# Side-chain swaps at the interface of a nanobody with an NTF2 family protein

## The starting design

The starting design was a nanobody (VHH) of 115 residues, modelled with all three of its CDR loops against a nuclear transport factor 2 family protein from a Dehalococcoidia bacterium. All structures and effects on binding described here were computed, and none was measured in a laboratory.

Target sequence, possibly a single domain of the protein: MATETASPTTLDTLIEERDITRVLMLYARAIDRIDPELLKSCFHPDAVLRYGDDTTPEAFAANAPNGLGAYRFTQHRVGNVIIDIEGDFAWCESYCLARHRIPSGEGKVDVDFLWGGRYVDRFERRNGEWRILRRTVVHDYTRYDPVTETWPGAPAFTQGQHSTDDIVYQR

Starting nanobody: QLQLVESGGGLVQAGGSMRLSCAASRNTKGDRVGWHRQAPGKQRELVAKILYEHTEYADSVKGRFTISRDNTKNTVYLQMNSLKVEDTAVYYCAANSSPSFSEYWGQGTQVTVSS

Modelled complex:
């Protein structure tokens, strides 16, 4: 059993935790904007991703556009992050609430598919960069919510894009 | 893991009807399930898909084909009406699951439409 002592808090460990946290945030962006290049960059090439079955970053990123393209949008909220750094390795738990809007046919409302779960991650630092080396997706719950009413003022706002055409890519 | 087995293909006269079945090893509610086809010398194309209650069709089959799901039998159907010779192809059932994006494919079933 690994019972380890996480490194003491220092300026360096805070910087490392910030860098690890950014990888988690970029993962959420990559999924929600359908950005396979950014998605792969969150993982080491030799990482093992356990999303039910085991898969690789290459296969996961290659399949993501087809899988995500079925939804009008997705929104992944990643938080409640705990990071234990041990040298060039880190153990990370984060929570994810993912909303997927399923379009409906004529005369029916859209349905939001909600997935609640956790990412239990092992990170490794290589050449100064933290990336995920192993991810286990832990399922907690799902829910389907009919979208019975939406705010009529929303079209006046900049619309999120389920693609790299999103305003976040415009500097 | 998900296994898919297609059935129901065969020979049919132009103008006729046929129903294909995709039997799944579990309930596929919440998964995207689609029918694809590959005619000789052509690339595989999506024909119809269903996600929850949402359906979409290729323009070439819209109005003639209907995809449906029977969750009590773990089966997705493709009802094909007003068949044309151009619909001749091997038809494949495929499924995608979120959040894994894993793709699962059946072995295919031949549909031959004769004039």
């Amino acid at each position: 059993m690994a019972t380890e002592t996480a490194s003491p808090t220092t300026l360096d460990t805070l910087i490392e935790e910030r860098d690890i946290t950014r990888v988690l945030m970029l993962y959420a962006r990559a999924i929600d904007r359908i950005d396979p290049e950014l998605l792969k960059s969150c993982f080491h090439p030799d990482a093992v991703l356990r999303y039910g079955d085991d898969t690789t970053p290459e296969a996961f990123a290659a399949n993501a556009p087809n899988g995500l393209g079925a939804y009008r949008f997705t929104q992944h909220r990643v938080g409640n992050v705990i990071i234990d750094i041990e040298g060039d390795f880190a153990w990370c738990e984060s929570y994810c609430l993912a909303r997927h809007r399923i379009p409906s046919g004529e005369g029916k409302v859209d349905v939001d598919f909600l997935w609640g779960g956790r990412y239990v991650d092992r990170f490794e630092r290589r050449n100064g960069e933290w990336r995920i080396l192993r991810r286990t997706v832990v399922h907690d719950y799902t829910r389907y919510d009919p979208v019975t009413e939406t705010w009529p003022g929303a079209p006046a706002f900049t619309q999120g894009q389920h693609s790299t055409d999103d305003i976040v890519y415009q500097r | 893991q998900l296994q898919l087995v297609e059935s129901g293909g065969g020979l049919v006269q132009a103008g006729g009807s046929m129903r294909l079945s995709c039997a799944a090893s579990r309930n596929t509610k919440g998964d995207r399930v689609g029918w694809h086809r590959q005619a000789p010398g052509k690339q595989r194309e999506l024909v119809a898909k269903i996600l929850y209650e949402h359906t979409e069709y290729a323009d070439s089959v819209k109005g003639r084909f209907t995809i449906s799901r029977d969750n009590t039998k773990n089966t997705v159907y493709l009802q094909m009406n007003s068949l044309k010779v151009e619909d001749t192809a091997v038809y494949y059932c495929a499924a995608n699951s979120s959040p894994s994006f894993s793709e699962y494919w059946g072995q295919g079933t031949q549909v031959t439409v004769s004039s």

Residues are numbered sequentially along each chain, not by an antibody scheme. In CDR1, R32 was hydrogen-bonded to target N66. In CDR2, L51 lay against target A70, Y71 and I102, and Y52 against target I102, V111 and Y144. Beside them, E53 formed a salt bridge with target K108, and H54 met target P103.

CDR3 placed F101 among the target's helical residues I31, F60, N63, A64 and L68, with P99 and S100 resting on target Y51. Hydrogen bonds ran from N96 and E103 to target N66, and from Y104 to target D53. Each variant was built from and compared with the best design so far, called the reference.

## The target's helical face

The swaps L51->D and F101->R together caused a large predicted loss. The nanobody could no longer be placed reliably on the target. Both swaps put charge where hydrophobic side chains had met largely nonpolar surfaces, so the cost of burying it was a plausible cause, though neither swap could be singled out.

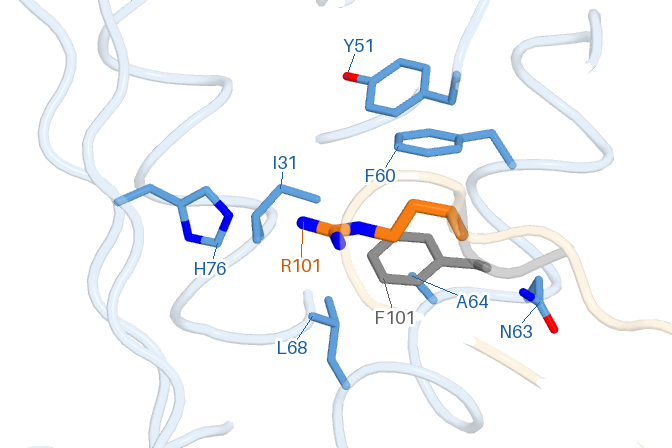
The F101->R swap near target I31, F60, A64 and L68, with the old side chain in gray, the new one in orange and target residues in blue. Only one of the repeated predictions is pictured each time, with dashes for its possible hydrogen bonds; the description keeps to bonds found in a majority of the models.

With R32->I, predicted binding was improved, and this variant became the reference. Arginine had hydrogen-bonded to the side chain and backbone of target N66, whereas isoleucine sat against target G67. CDR3 also gained contacts, including a hydrogen bond from N96 to the backbone of target N63. Glycine leaves a helix surface open to close approach, and a compact nonpolar residue may have suited that surface better than a long, charged one.

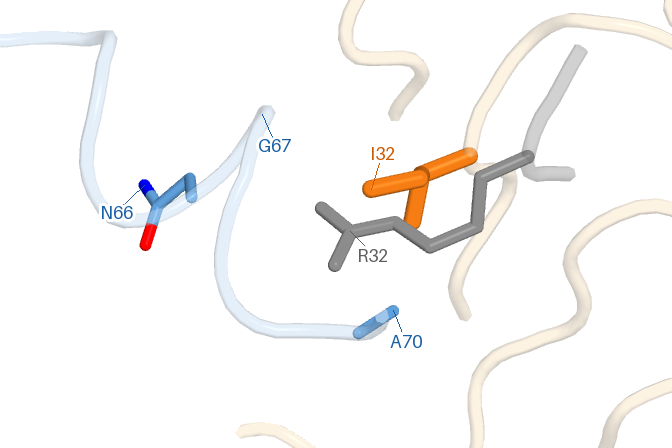
The R32->I swap beside target N66, G67 and A70.

## CDR1, CDR2 and the target's strands

A variant carrying K29->L and G30->N ranked higher, and both swaps were carried forward. K29 had made no lasting contact, and G30 had only grazed target Y144. Now L29 leaned on that tyrosine, while N30 hydrogen-bonded to it and lay against target F113. Fuller coverage of these aromatic residues probably helped, although this comparison did not divide the credit.

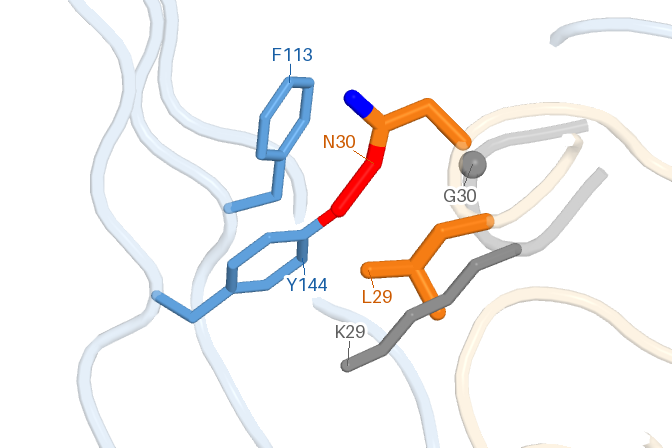
The G30->N and K29->L swaps with target F113 and Y144.

Combining L51->W, N96->R and S100->D was computed to be strongly unfavorable. Leucine had touched only target Y71 in this reference, and tryptophan also reached target A70, I102 and P103. However, R96 lacked the hydrogen bond to target N63, and D100 largely withdrew from target Y51. I32 also left target G67, and the F101 backbone lost its bond to target N63, suggesting that the new side chains disturbed the fit along the helix.

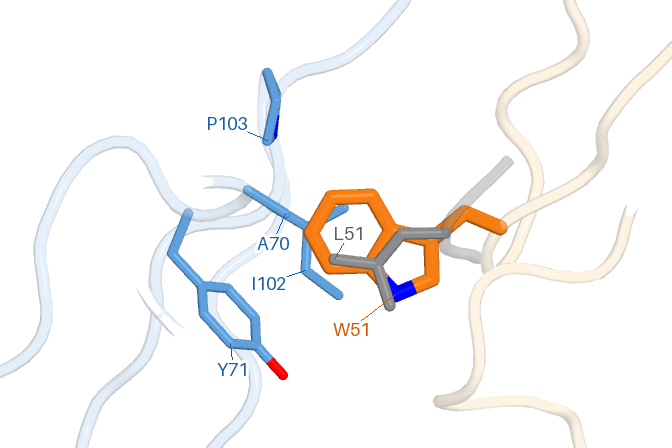
The L51->W swap among target A70, Y71, I102 and P103.

The pair N30->G and P99->L ranked lower than the reference. Glycine gave up the contact with target F113 and the hydrogen bond to target Y144, while leucine simply took over proline's place on target Y51. The CDR1 losses were the more visible explanation, though E103 also parted from target N63.

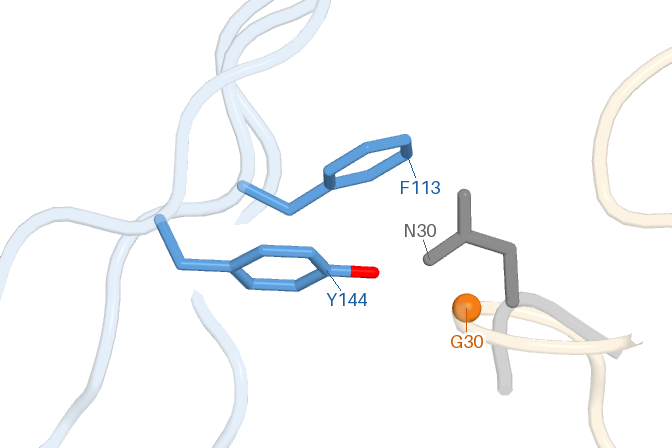
The N30->G swap next to target F113 and Y144.

## CDR3 and the target loop around Y51

Predicted binding was reduced by S98->A with P99->L. Neither serine nor alanine at position 98 engaged the target steadily, and L99 again stayed on target Y51. Farther away, N96 lost its contact with target N66, and E103 lost both target N63 and N66. The swaps may therefore have acted through the shape of CDR3.

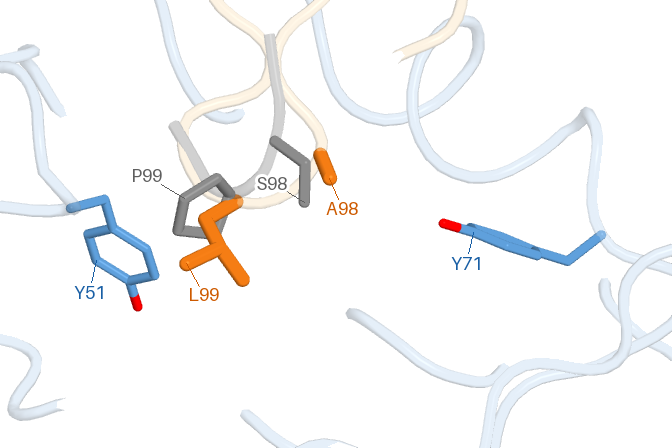
The P99->L and S98->A swaps with target Y51 and Y71.

The variant with S100->D, S102->R and E103->Y ranked far worse. Its contacts did little to explain this: D100 remained on target Y51, Y103 kept glutamate's contacts with target N63 and N66, and R102 added a hydrogen bond to the backbone of target D54. Only the contact between N96 and target N66 disappeared. An aspartate near this acidic target loop could have been costly, but it was not tested alone.

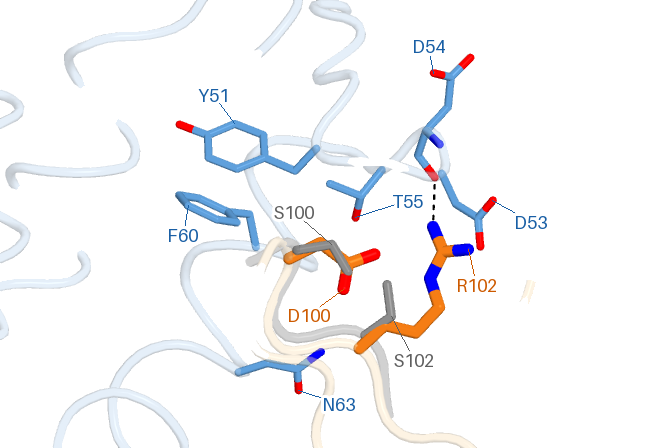
The S100->D and S102->R swaps near target Y51, D53, D54 and T55.

S102->K left predicted binding essentially unchanged and was not kept. Serine had skimmed target D53, T55 and N63, whereas lysine hydrogen-bonded to the backbone of target D54. Such a bond may bring little when it must compete with water and immobilize a flexible side chain.

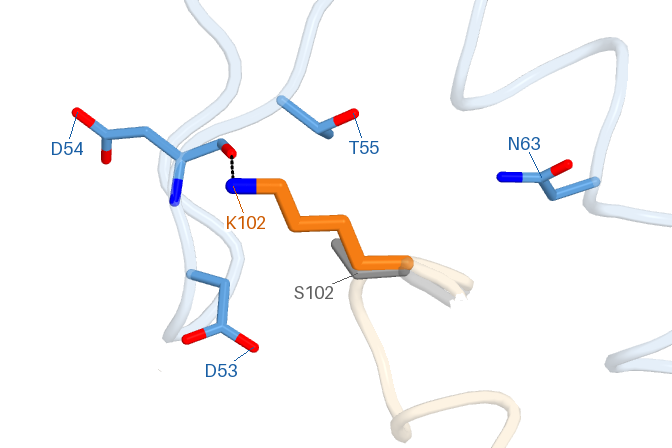
The S102->K swap with target D53, D54, T55 and N63.

## Aromatic contacts across the interface

A large predicted loss followed from Y52->I, H54->M and F101->I. No dependable arrangement of the complex emerged, so new contacts could not be assigned. The swaps removed rings that had met the target's strands, its P103 loop and its helical face, perhaps weakening too many attachment points at once.

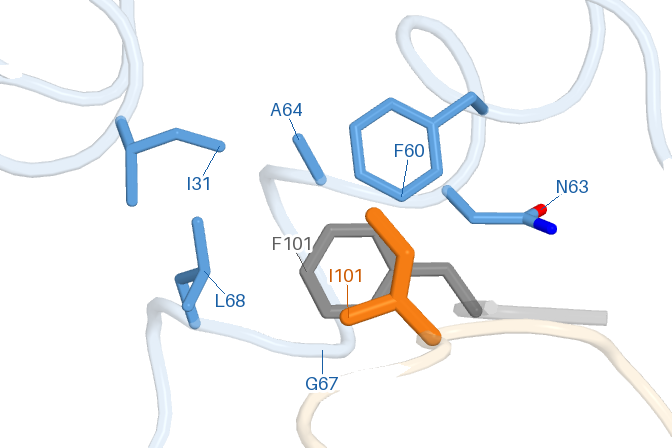
The F101->I swap with target I31, F60, N63, A64, G67 and L68.

On its own, N30->G ranked lower. Glycine lost asparagine's contact with target F113 and its hydrogen bond to target Y144, and only brushed target Y71 and Y144. This isolated a predicted contribution from N30 in this reference, and it could account for the earlier loss when the same swap accompanied P99->L.

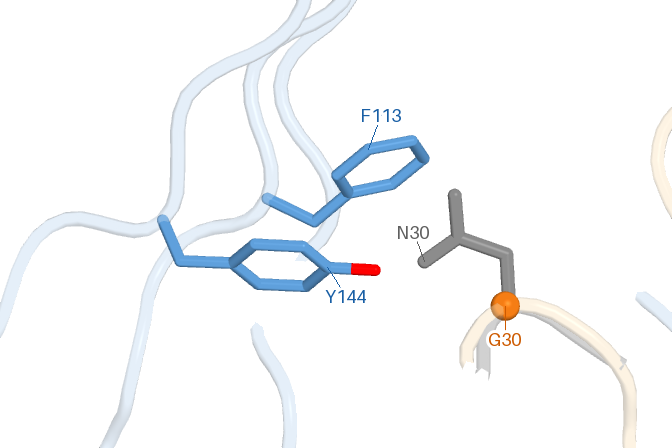
The N30->G swap facing target F113 and Y144.

Together, S100->L, F101->L and Y104->R greatly reduced predicted binding. L100 stayed on target Y51, and R104 replaced the hydrogen bond to target D53 with a salt bridge. L101 kept most of phenylalanine's neighbors but no longer lay against target N63, although its backbone bond remained, and E103 lost its bond to target N66. Leucine may have filled the helical site less completely than a ring, but any of the swaps could have contributed.

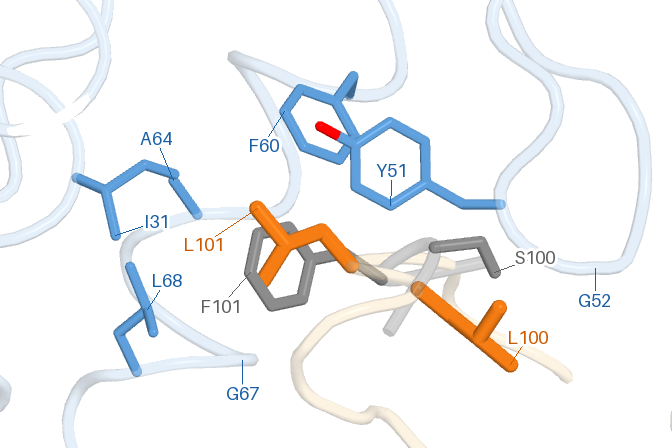
The F101->L and S100->L swaps with target Y51, F60, A64, G67 and L68.

The combination of L51->F, H54->L and N96->S ranked worse. F51 spread from target Y71 to target A70 and I102, but L54 lost histidine's hydrogen bond to the backbone of target P103, and S96 lost asparagine's to target N63. I32 and E103 also lost their helix contacts. As with tryptophan, wider contact at position 51 came in a variant that held the helix less closely.

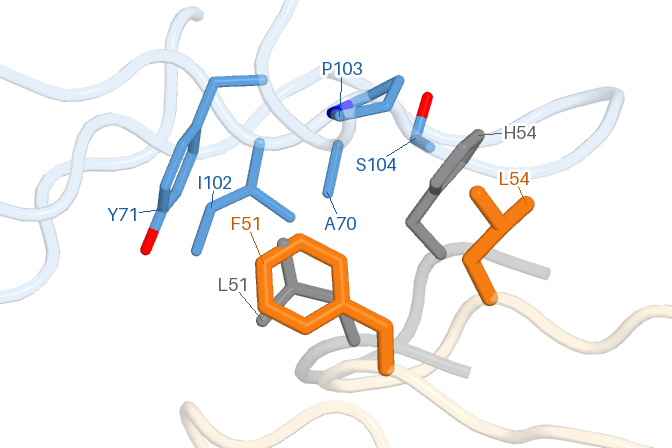
The L51->F and H54->L swaps near target A70, Y71, I102, P103 and S104.

N30->Y, S100->I and F101->L were computed to be highly unfavorable as a set. Y30 touched target Y144 without asparagine's hydrogen bond or its contact with target F113. I100 scarcely reached target Y51, and L101 again covered less of the helix. L29 and Y52 both lost target Y144, which could mean that the bulky tyrosine had crowded them out.

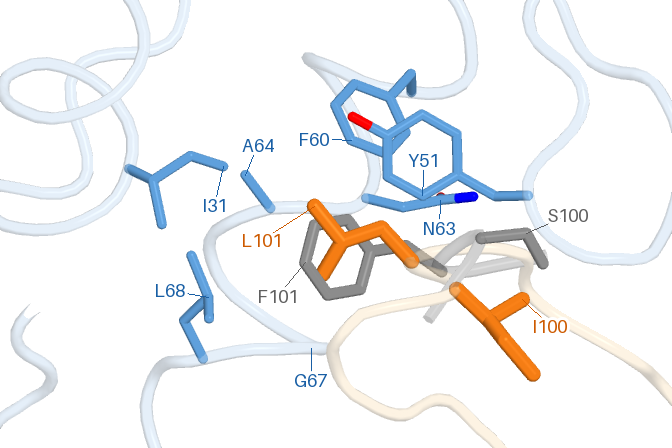
The F101->L and S100->I swaps among target Y51, F60, N63, A64 and L68.

With E56->Y and Y104->N, the design ranked far lower. Position 56 stayed at the margin, close to target A70 before and after. Asparagine at 104, however, lost the hydrogen bond to target D53 and found no steady partner, while L29 lost target Y144. The shorter reach of N104 was a likely factor, though a cost from Y56 could not be excluded.

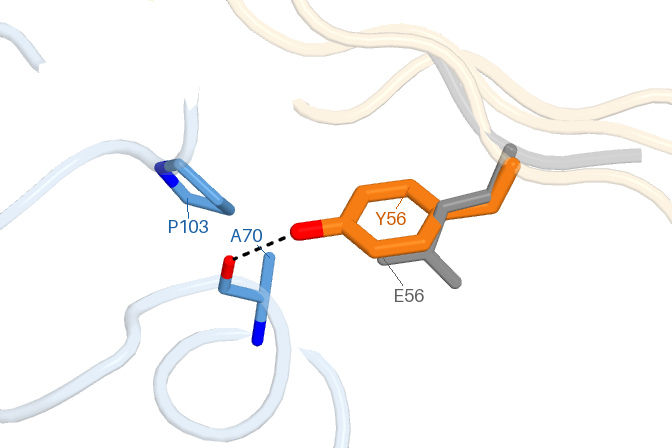
The E56->Y swap beside target A70 and P103.

The swaps L29->I and Y52->I produced a large predicted loss. I29 no longer reached target Y144, and I52 retained target I102 and Y144 but lost target V111. Hydrophobic character alone seemed insufficient here. Isoleucine branches close to the backbone and reproduces neither the shape of leucine nor the broad face of tyrosine.

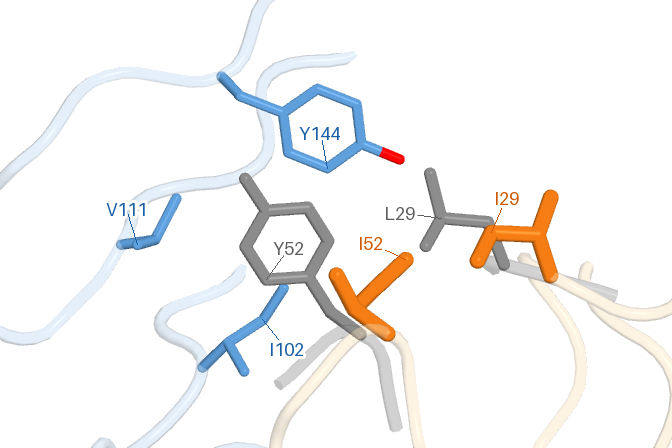
The Y52->I and L29->I swaps with target I102, V111 and Y144.

## CDR3 positions 96 to 99

The variant combining N30->G, S97->L and P99->L ranked better and became the reference. L99 now lay against target W115, whereas proline had rested on target Y51. L97, like serine before it, only grazed target D53, and CDR1 gave up its close contacts with target F113 and Y144.

N30->G and P99->L without S97->L had ranked lower against the same reference, so L97 made the difference in this background. Since it gained no contact of its own, it may have reshaped the loop and directed L99 toward the target's tryptophan.

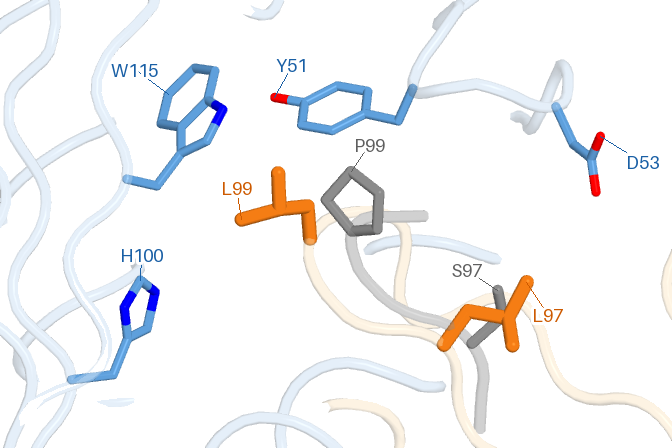
The P99->L and S97->L swaps with target Y51, D53, H100 and W115.

The single reversal L99->P ranked far worse than the new reference. Proline returned to target Y51, and the contact with target W115 vanished. Leucine was thus strongly favored when L97 was present, probably because it could reach the broad nonpolar indole ring. In the earlier variants with S97, it had not made this contact.

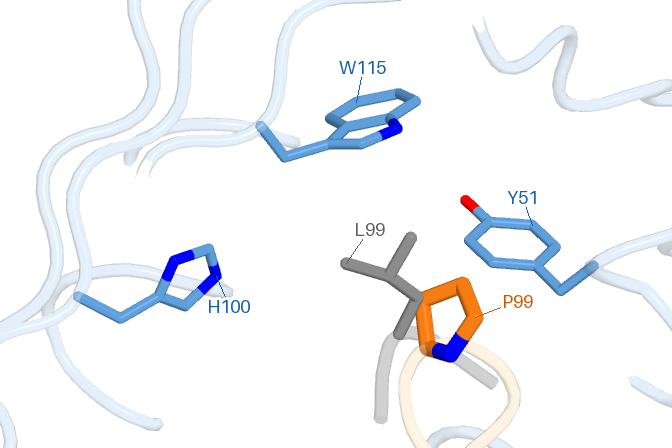
The L99->P swap near target Y51, H100 and W115.

Predicted binding was reduced by G30->D, T55->P and N96->L. D30 gained contact with target F113, and position 55 remained without a steady partner. L96 lay against target N66 and G67 but lost the hydrogen bond to the backbone of target N63, while E103 lost target N63 and N66. Disruption of these polar contacts was a plausible cause, although the new charge or the proline could also have mattered.

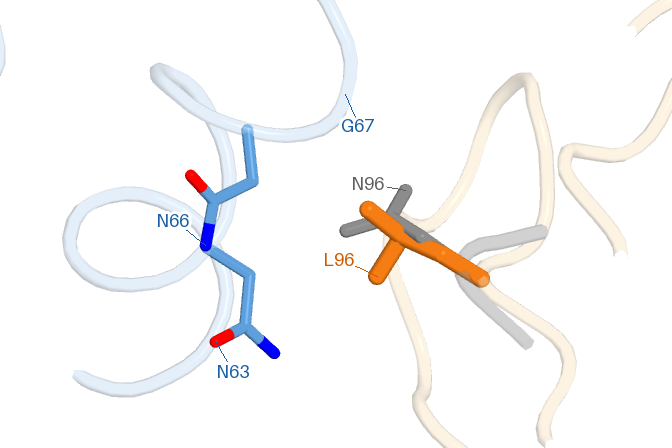
The N96->L swap with target N63, N66 and G67.

## The resulting interface

The best design overall was the variant that introduced N30->G, S97->L and P99->L. With position 30 back to glycine, it differed from the start by K29->L, R32->I, S97->L and P99->L. It ranked far higher than the starting design, and its interface was predicted with confidence.

Final nanobody: QLQLVESGGGLVQAGGSMRLSCAASRNTLGDIVGWHRQAPGKQRELVAKILYEHTEYADSVKGRFTISRDNTKNTVYLQMNSLKVEDTAVYYCAANLSLSFSEYWGQGTQVTVSS

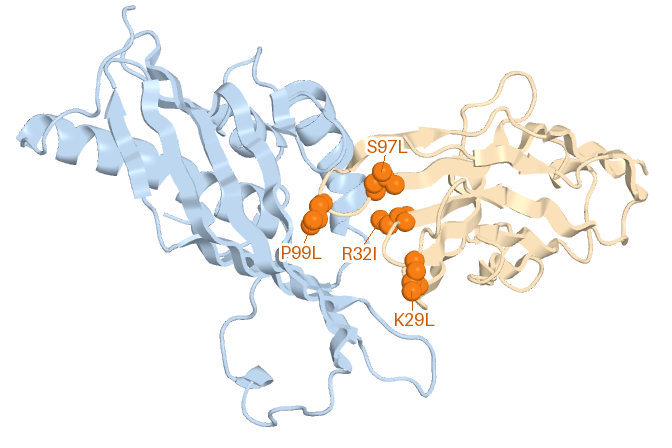
The whole final complex, with the target in pale blue, the nanobody in pale orange and the side chains that differ from the start as orange spheres.

Against this target, the predictions favored well-fitted nonpolar side chains: phenylalanine at binder position 101 among target I31, F60, A64 and L68, isoleucine at 32 over target G67 and A70, and leucine at 99 against target W115, supported by leucine at 97. In CDR2, the best design kept L51 on target Y71 and I102, Y52 across target I102, V111 and Y144, and H54 on target P103. Polar contacts completed the site, linking N96 and E103 to target N63 and N66, Y104 to target D53, and E53 to target K108, while the small S100 sat by target Y51.

The predictions disfavored proline at 99 once L97 was present. They also disfavored variants that put charge or larger rings at 51, removed the aromatic residues at 52, 101 or 104, or replaced N96 or S100, although those swaps were only tested in combinations. Added hydrogen bonds or bulk did not reliably bring a predicted gain, and the favored designs extended their nonpolar contact while keeping CDR3 seated on the target's helix.